Scientist: The target is a TfoX/Sxy family protein from Roseibium, possibly one domain of it: MTDMDKQLLAERVRAVLPDENVTHRPMFGSIGFMLNGNLLCGAGKKGLMIRIDPAREADILKSPHVTQVRMSERRMRGFLRVGPDGLTTDEDLEHWIGVAMDYVGEMPAKEKK

The starting antibody Fv, numbered sequentially along each chain, is: VH: QVQLVQSGAEVKKPGASVKVSCKASGYTFTSSDISWVRQAPGQGLEWMGVIRSSGSTKYAQKLQGRVTMTTDTSTSTAYMELRSLRSDDTAVYYCARLYIHWMRVWGQGTTVTVSS VL: DIQMTQSPSSLSASVGDRVTITCRASEDISNRLSWYQQKPGKAPKLLIYAANEVATGVPSRFSGSGSGTDFTLTISSLQPEDFATYYCQQYKDDSTFGQGTKLEIK

Predicted complex (target, then binder):
């Protein structure tokens, strides 16, 4: 069973993240989480999409259950997906959200709209 | 751009209290856990405790009963108050923002000197 | 309390050397370990988290390894700006730091 219930995954993500700095909104095929106005991660059927430093992409891809994110045929640089088998525990989820926060948390806050 | 800016140096007598502030900028403060760490002159880092975004706290057992950590969301500021000061409380006091579990962003430190 | 023991307490090395610093936990902490660099008069700086994840902006010459009780920080080719004291920190339960390792560059 490889597809996840994205609403349940999104609830798990909300439980990990600080409430007031993080907003969420619908994205194509997923629920996106914004940290200070910057896309942090997205909960979807294929798992958790995370935003990371593009320079670290090759290293992080060595991890089990991590794959490239593609929009149609195009690779989305700086985005990786952690599949369901990499998210089985809350500890796993905390790890991957933390990896995303390491990069996105250093970005300038965007104006709220 | 994420920054933590701490209040200035303090000189205190034994038995007094000190309250150090840690003001956050570059993000909305109320959604971050803040940890406090101190370092006595020539010594290593000592964890003091954490205040979570929920407002809940956990303190190092050594300091239980003497320390209070609070936040003021309207000013994006965390506070650490240490009471009943002793000379061995002389240290540089740091605040740090946790990215889930690790101390990713640190304040510049506040020197507190306790002397008679 | 989980005690963290670093080794060595100090060392000297030359530019270009490979340097290793170890940290031992008094109990199994899984991968709940981070490494910090501190230069004199400055706040600590995060280098490694989750035992082996390199923090954003940290040079690739820094790496971490280990799990359970034994952990290693490696600097593959020492640079002059790496003069500092290095600390490990467990975050499994009530955070604790190792005592530090002072690295001096010859």
């Amino acid at each position: 069973m490889t597809d996840m219930d994205k609403q349940l995954l999104a609830e798990r993500v909300r439980a990990v993240l600080p409430d007031e700095n993080v907003t969420h909104r619908p994205m194509f095929g997923s629920i996106g989480f914004m940290l200070n106005g910057n896309l942090l991660c997205g909960a979807g059927k294929k798992g958790l999409m995370i935003r990371i430093d593009p320079a670290r992409e090759a290293d992080i891809l060595k991890s089990p259950h991590v794959t490239q994110v593609r929009m149609s045929e195009r690779r989305m640089r700086g985005f990786l997906r952690v599949g369901p088998d990499g998210l089985t525990t809350d500890e796993d989820l905390e790890h991957w959200i933390g990896v995303a926060m390491d990069y996105v948390g250093e970005m300038p806050a965007k104006e709220k709209k | 751009q994420v920054q933590l800016v701490q209040s200035g140096a303090e000189v205190k007598k034994p038995g007094a209290s000190v309250k150090v502030s840690c003001k956050a900028s570059g993000y909305t403060f109320t959604s971050s856990d803040i940890s406090w760490v101190r370092q006595a002159p020539g010594q290593g880092l000592e964890w003091m405790g954490v205040i979570r975004s929920s407002g809940s706290t956990k303190y190092a057992q050594k300091l239980q009963g003497r320390v209070t950590m609070t936040t003021d969301t309207s000013t994006s500021t965390a506070y650490m108050e240490l009471r009943s000061l002793r000379s061995d409380d002389t240290a540089v006091y740091y605040c740090a923002r946790l990215y889930i579990h690790w101390m990713r962003v640190w304040g510049q430190g506040t020197t507190v000197t306790v002397s008679s | 309390d989980i005690q963290m023991t670093q080794s060595p307490s100090s060392l000297s090395a030359s530019v270009g050397d490979r340097v290793t610093i170890t940290c031992r936990a008094s109990e199994d902490i899984s991968n709940r370990l981070s490494w910090y660099q501190q230069k004199p008069g400055k706040a600590p700086k995060l280098l490694i988290y989750a035992a082996n994840e390199v923090a954003t902006g940290v040079p690739s010459r820094f790496s971490g390894s280990g799990s359970g009780t034994d952990f290693t920080l490696t600097i593959s080719s020492l640079q002059p700006e790496d003069f500092a004291t290095y600390y490990c920190q467990q975050y499994k339960d009530d955070s604790t730091f190792g005592q530090g390792t002072k690295l001096e560059i010859k």

Colleague: All the structures and outcomes we discuss are computed predictions, and none is a measurement.

Scientist: What does heavy-chain Val105 to Thr do?

Colleague: It ranks lower than the starting design, which remains the parent. This CDR-H3 valine only grazes target Glu106, and with threonine the complex cannot be placed reliably. The two side chains are similar in shape, and so faint a contact does not explain the loss.

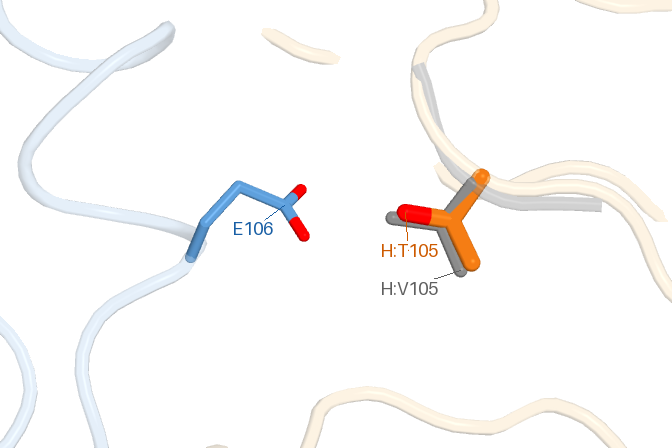
Heavy-chain Val105 to Thr near target Glu106, with the old side chain gray, the new one orange and target residues blue. Here and below, any dashes link polar atoms that lie close in one sampled model; the text counts only contacts that most of the models share.

Scientist: And heavy-chain Trp102 to Ser with light-chain Ala55 to His?

Colleague: That candidate comes out far behind. In the parent, the CDR-H3 tryptophan lies against target Gly98, and the CDR-L2 alanine brushes target Asp102. Glycine leaves a helix surface open for a ring to cover, which serine cannot do, while histidine may crowd the alanine's spot. With no dependable model of the new complex, either could be responsible.

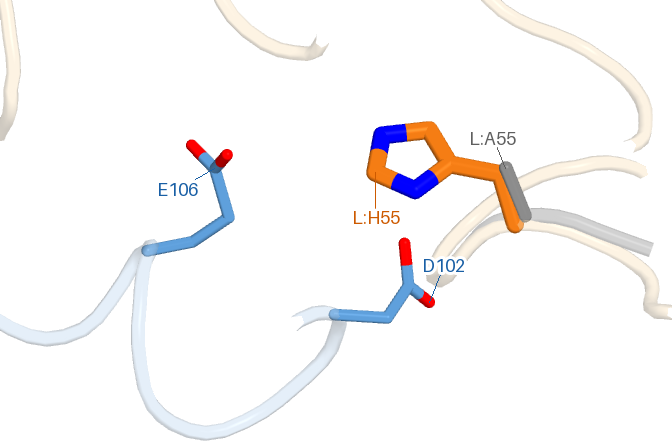
Light-chain Ala55 to His beside target Asp102 and Glu106.

Scientist: What about Tyr27 to Phe and Tyr99 to His, both heavy-chain?

Colleague: They rank far lower, and the binding geometry becomes uncertain. Heavy-chain Tyr27, in CDR-H1, rests on target Asn36. Heavy-chain Tyr99, in CDR-H3, lies against target Met101 and Gly105 and hydrogen-bonds to the Gly105 backbone and to Glu106. A shorter histidine may not reach those partners, though the lost hydroxyl at heavy-chain 27 could also matter.

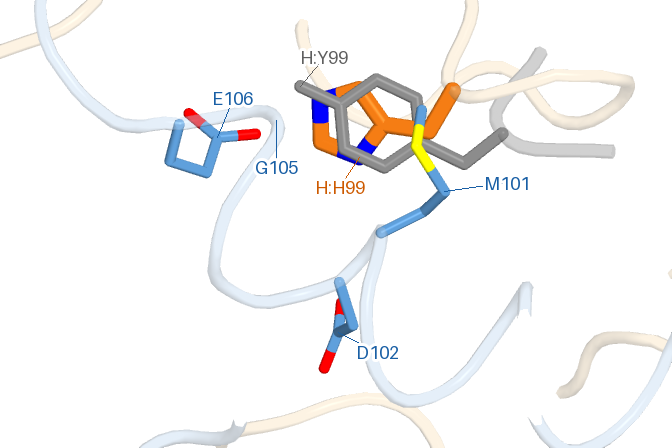
Heavy-chain Tyr99 to His among target Met101, Asp102, Gly105 and Glu106.

Scientist: How do light-chain Tyr49 to Asn and Ala50 to His fare?

Colleague: Far behind the parent, with no settled placement. Light-chain Tyr49 is a framework residue, yet it covers target Val99 and Asp102, while the neighboring CDR-L2 alanine just reaches target His95. Losing a broad ring and adding bulk next door could each spoil the fit.

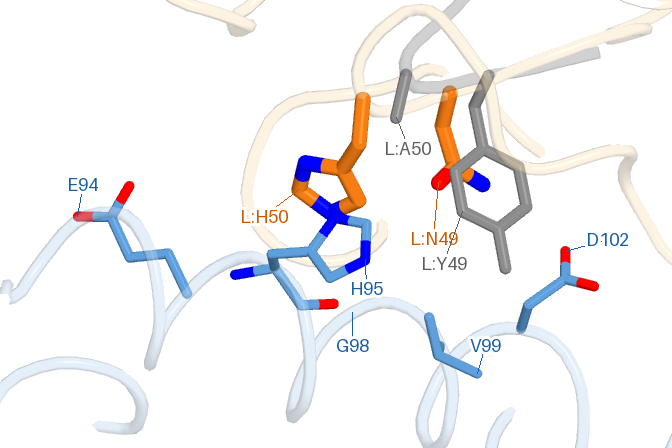
Light-chain Tyr49 to Asn and Ala50 to His, with target Glu94, His95, Gly98, Val99 and Asp102.

Scientist: Suppose heavy-chain Tyr99 to His comes with heavy-chain Ser32 to Trp?

Colleague: The candidate ranks far lower, and its contacts cannot be trusted. The CDR-H1 serine lightly touches target Asn21, and tryptophan would need much more room. Both candidates with heavy-chain His99 fall sharply, which casts suspicion on it, but neither isolates it.

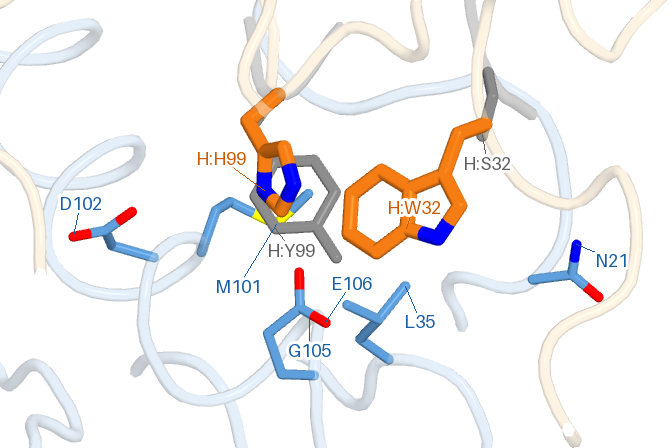
Heavy-chain Tyr99 to His and Ser32 to Trp, with target Asn21, Leu35, Met101, Asp102, Gly105 and Glu106.

Scientist: What happens with heavy-chain Gly26 to Phe and light-chain Glu53 to Val?

Colleague: They come out far behind, without a clear docking arrangement. The CDR-H1 glycine has no lasting target contact, though it may permit a backbone turn that phenylalanine resists. The CDR-L2 glutamate sits against target His95, and valine offers that residue no polar partner. The two effects cannot be separated here.

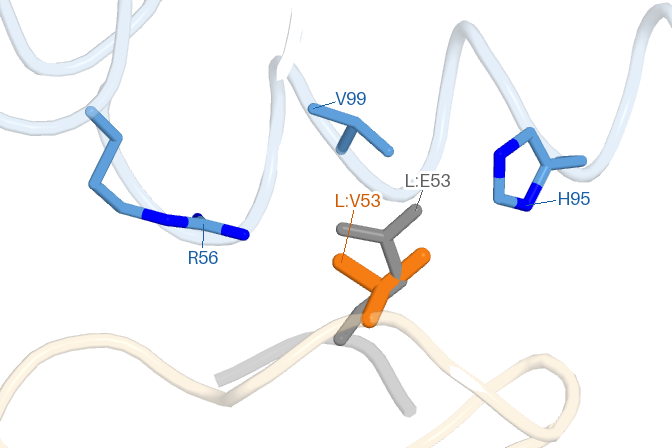
Light-chain Glu53 to Val near target Arg56, His95 and Val99.

Scientist: And heavy-chain Tyr99 to Arg on its own?

Colleague: It ranks far lower, and the prediction finds no convincing complex. Arginine might seem suited to target Glu106, but charge does not appear to substitute for the tyrosine. I infer that the site needs its particular shape, with a ring against target Met101 and Gly105 and a hydroxyl within hydrogen-bonding reach.

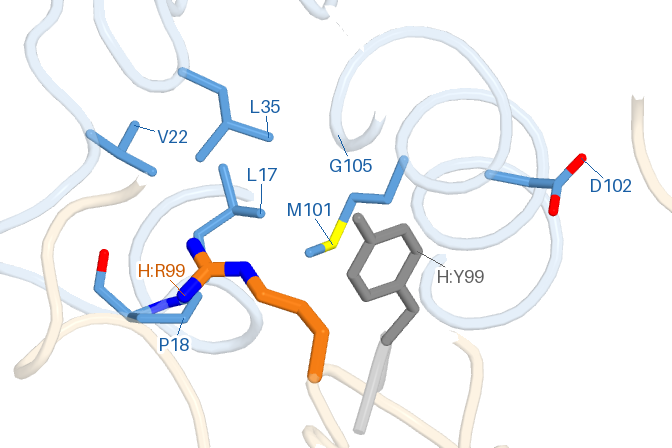
Heavy-chain Tyr99 to Arg, laid onto the parent's pose, with target residues including Leu35, Met101, Asp102 and Gly105.

Scientist: What of heavy-chain Tyr27 to Asn with light-chain Tyr49 to Asp?

Colleague: Far behind, with the binder's position unresolved. The pair removes the ring on target Asn36 and the ring over target Val99 and Asp102. It would also bring a negative charge close to that aspartate, so repulsion may compound the lost packing.

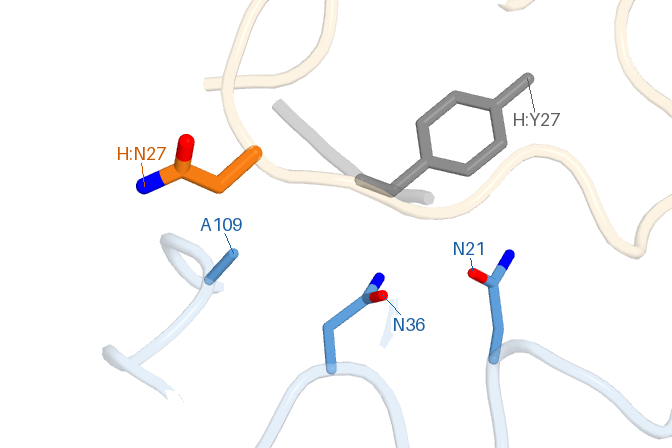
Heavy-chain Tyr27 to Asn, laid onto the parent's pose, near target Asn21, Asn36 and Ala109.

Scientist: How does light-chain Tyr49 to His do alone?

Colleague: It ranks far lower and gives no reliable geometry. Histidine keeps a ring, but a smaller and more polar one. The patch at target Val99 probably needs a larger, more hydrophobic face. The parent is still the starting design.

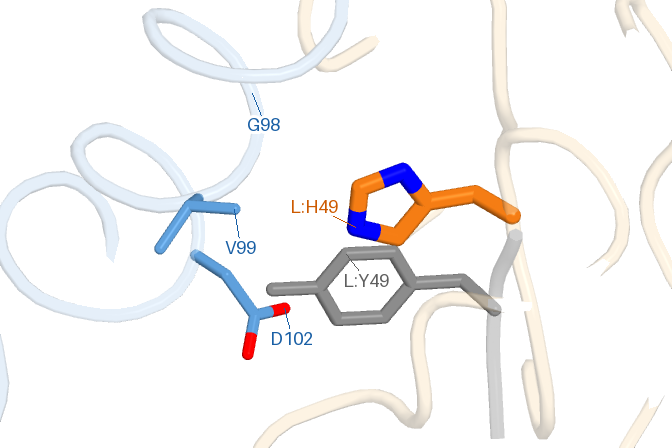
Light-chain Tyr49 to His beside target Gly98, Val99 and Asp102.

Scientist: What about heavy-chain Thr30 to Tyr with light-chain Thr56 to Tyr?

Colleague: This candidate comes out ahead and becomes the parent. In CDR-H1, the new tyrosine rests on target Glu20, as the threonine did. In CDR-L2, the other tyrosine gives up threonine's side-chain hydrogen bond to target Asp102, keeps the backbone one, and spreads across target Asp53, Asp102, Tyr103 and Glu106. That wider coverage is a plausible reason for the gain, although neither replacement is tested alone.

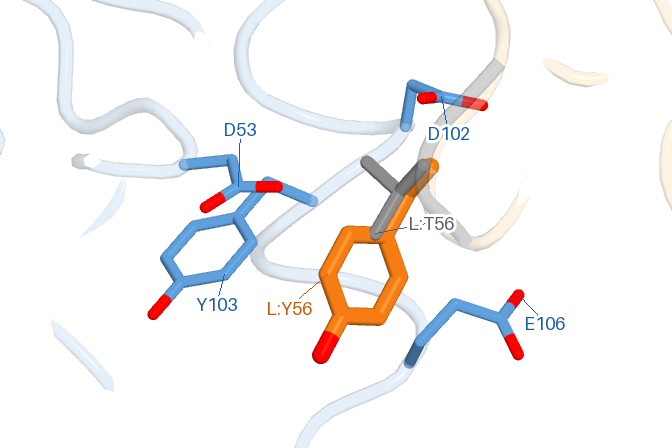
Light-chain Thr56 to Tyr among target Asp53, Asp102, Tyr103 and Glu106.

Scientist: And heavy-chain Phe29 to Ser with heavy-chain Arg104 to Lys?

Colleague: They rank about level with the parent, which stays. The CDR-H1 phenylalanine skims target Glu20 and Asn21, and serine skims only Asn21. In CDR-H3, lysine preserves arginine's salt bridge to target Asp102 and its contact with Glu106, suggesting that either long, positive side chain serves this acidic patch.

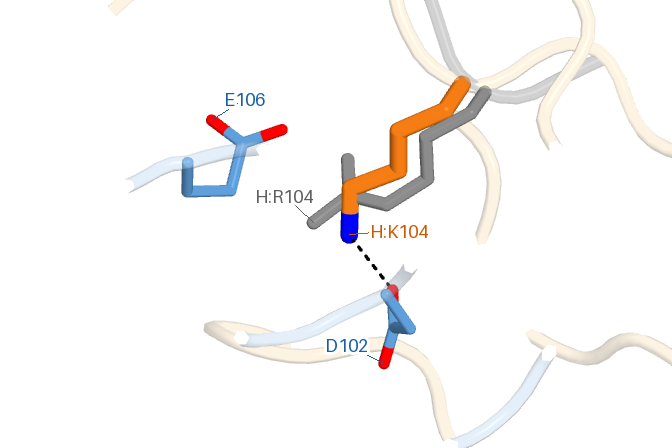
Heavy-chain Arg104 to Lys beside target Asp102 and Glu106.

Scientist: What does light-chain Tyr49 to Phe do?

Colleague: It ranks higher and is carried forward. The ring still covers target Val99 and Asp102 and now meets Gly98 too. Elsewhere, light-chain Asn31 gains a hydrogen bond to target His95. Set beside the histidine result, this suggests that the position wants a hydrophobic six-membered ring, which may settle better without a hydroxyl.

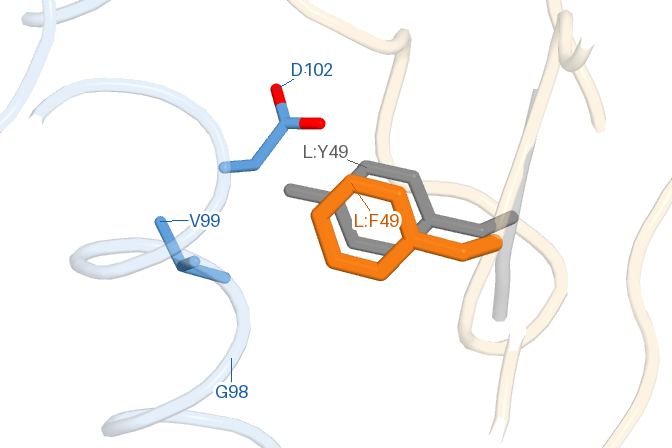
Light-chain Tyr49 to Phe beside target Gly98, Val99 and Asp102.

Scientist: How about heavy-chain Thr28 to Asn?

Colleague: It comes out roughly even, so it is not kept. The CDR-H1 threonine has only a glancing contact with target Asn21. Asparagine is modelled hydrogen-bonding to the target backbone at Gly105, Glu106, Met107 and Ala109, while the heavy-chain Phe29 backbone bonds to target Asn21. These bonds bring no clear gain, perhaps because they merely replace bonds to water.

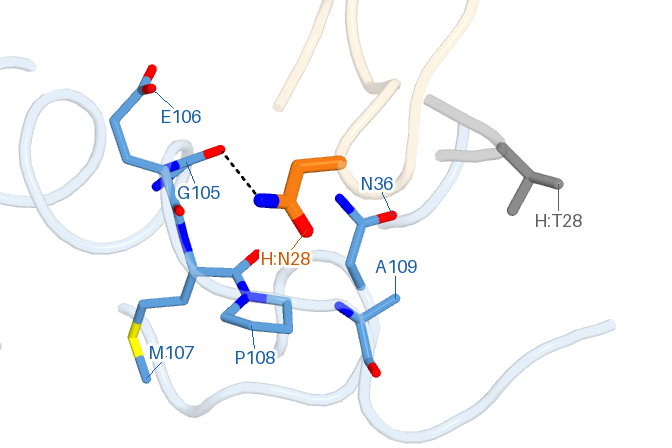
Heavy-chain Thr28 to Asn, with the parent laid onto the new pose, near target Asn36 and Gly105 through Ala109.

Scientist: And heavy-chain Tyr27 to Arg with light-chain Tyr56 to His?

Colleague: The ranking hardly moves, and the parent stays. Heavy-chain Tyr27 by now leans on target Pro108, whereas arginine finds no stable partner. The histidine keeps the backbone hydrogen bond to target Asp102 and trades tyrosine's broad packing for a hydrogen bond to target Asp53. Contacts also disappear between heavy-chain Arg104 and target Glu106, light-chain Asn31 and target His95, and light-chain Val54 and target Arg56. The new bond may compensate somewhat, but the contacts do not fully explain the tie.

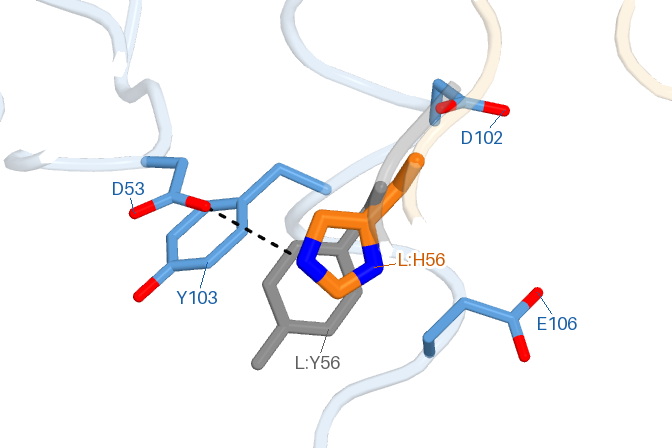
Light-chain Tyr56 to His among target Asp53, Asp102, Tyr103 and Glu106.

Scientist: What if heavy-chain Thr28 to Asn is paired with heavy-chain Trp102 to His?

Colleague: The pair ranks higher and becomes the parent. The histidine keeps a ring on target Gly98, as tryptophan did, and adds a hydrogen bond to target Asp102. The asparagine here bonds through its backbone to target Asn21, where threonine made only faint contact. Since asparagine alone made little difference, the gain probably involves the histidine, by itself or in combination.

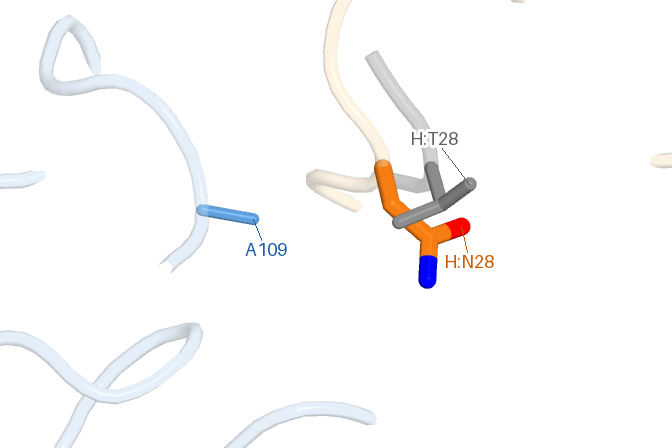
Heavy-chain Thr28 to Asn near target Ala109.

Scientist: And heavy-chain His101 to Met?

Colleague: It comes out about even, leaving the parent in place. This CDR-H3 histidine both touches and hydrogen-bonds to target Glu94. Methionine retains only the packing, while heavy-chain Tyr99 gains packing against target Glu106. The lost hydrogen bond seems dispensable, or is offset by that adjustment.

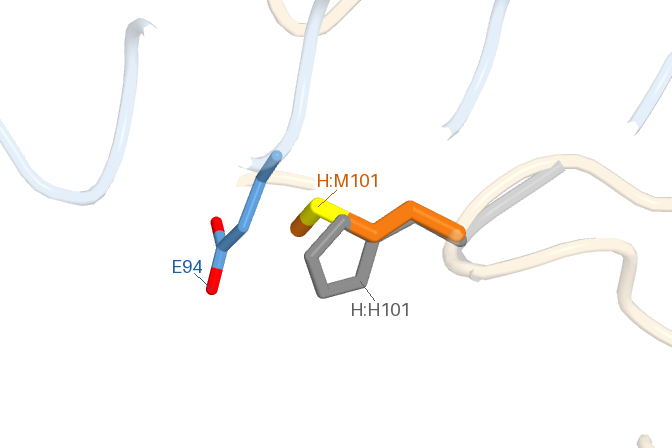
Heavy-chain His101 to Met beside target Glu94.

Scientist: Which design is best overall?

Colleague: The one carrying heavy-chain Asn28, Tyr30 and His102 with light-chain Phe49 and Tyr56. It ranks far higher than the start, although its predicted interface is only moderately certain.

Its sequence is: VH: QVQLVQSGAEVKKPGASVKVSCKASGYNFYSSDISWVRQAPGQGLEWMGVIRSSGSTKYAQKLQGRVTMTTDTSTSTAYMELRSLRSDDTAVYYCARLYIHHMRVWGQGTTVTVSS VL: DIQMTQSPSSLSASVGDRVTITCRASEDISNRLSWYQQKPGKAPKLLIFAANEVAYGVPSRFSGSGSGTDFTLTISSLQPEDFATYYCQQYKDDSTFGQGTKLEIK

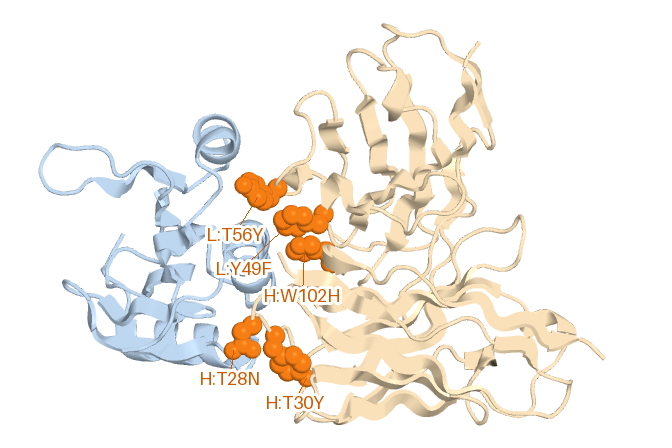
The whole final complex, with the target pale blue, the binder pale orange and side chains that differ from the start as orange spheres.

Scientist: So what does this target want from a binder?

Colleague: The predictions favor rings laid along the target helix running from Glu94 to Glu106. Heavy-chain 99 favors tyrosine, covering target Met101 and Gly105 while making hydrogen bonds. Light-chain 49 favors phenylalanine over target Gly98 and Val99. The best design also has histidine at heavy-chain 102, reaching target Gly98 and Asp102, and tyrosine at light-chain 56, though histidine there ties within a pair. Heavy-chain Ile100, never varied, supplies hydrophobic contact with target Val16, Ile97 and Met101.

Around those rings, the models pair the target's acids with positive side chains: arginine or lysine at heavy-chain 104 for target Asp102, and light-chain Arg32 for target Glu94. Light-chain Asn31 and Glu53 give target His95 polar partners. Heavy-chain 28 and 101 appear more forgiving.

The predictions argue against arginine at heavy-chain 99, histidine at light-chain 49 and threonine at heavy-chain 105. Evidence from paired replacements also cautions against histidine at heavy-chain 99, asparagine or aspartate at light-chain 49, and serine at heavy-chain 102. Extra hydrogen bonds alone need not improve predicted binding, so keep the central aromatic packing intact.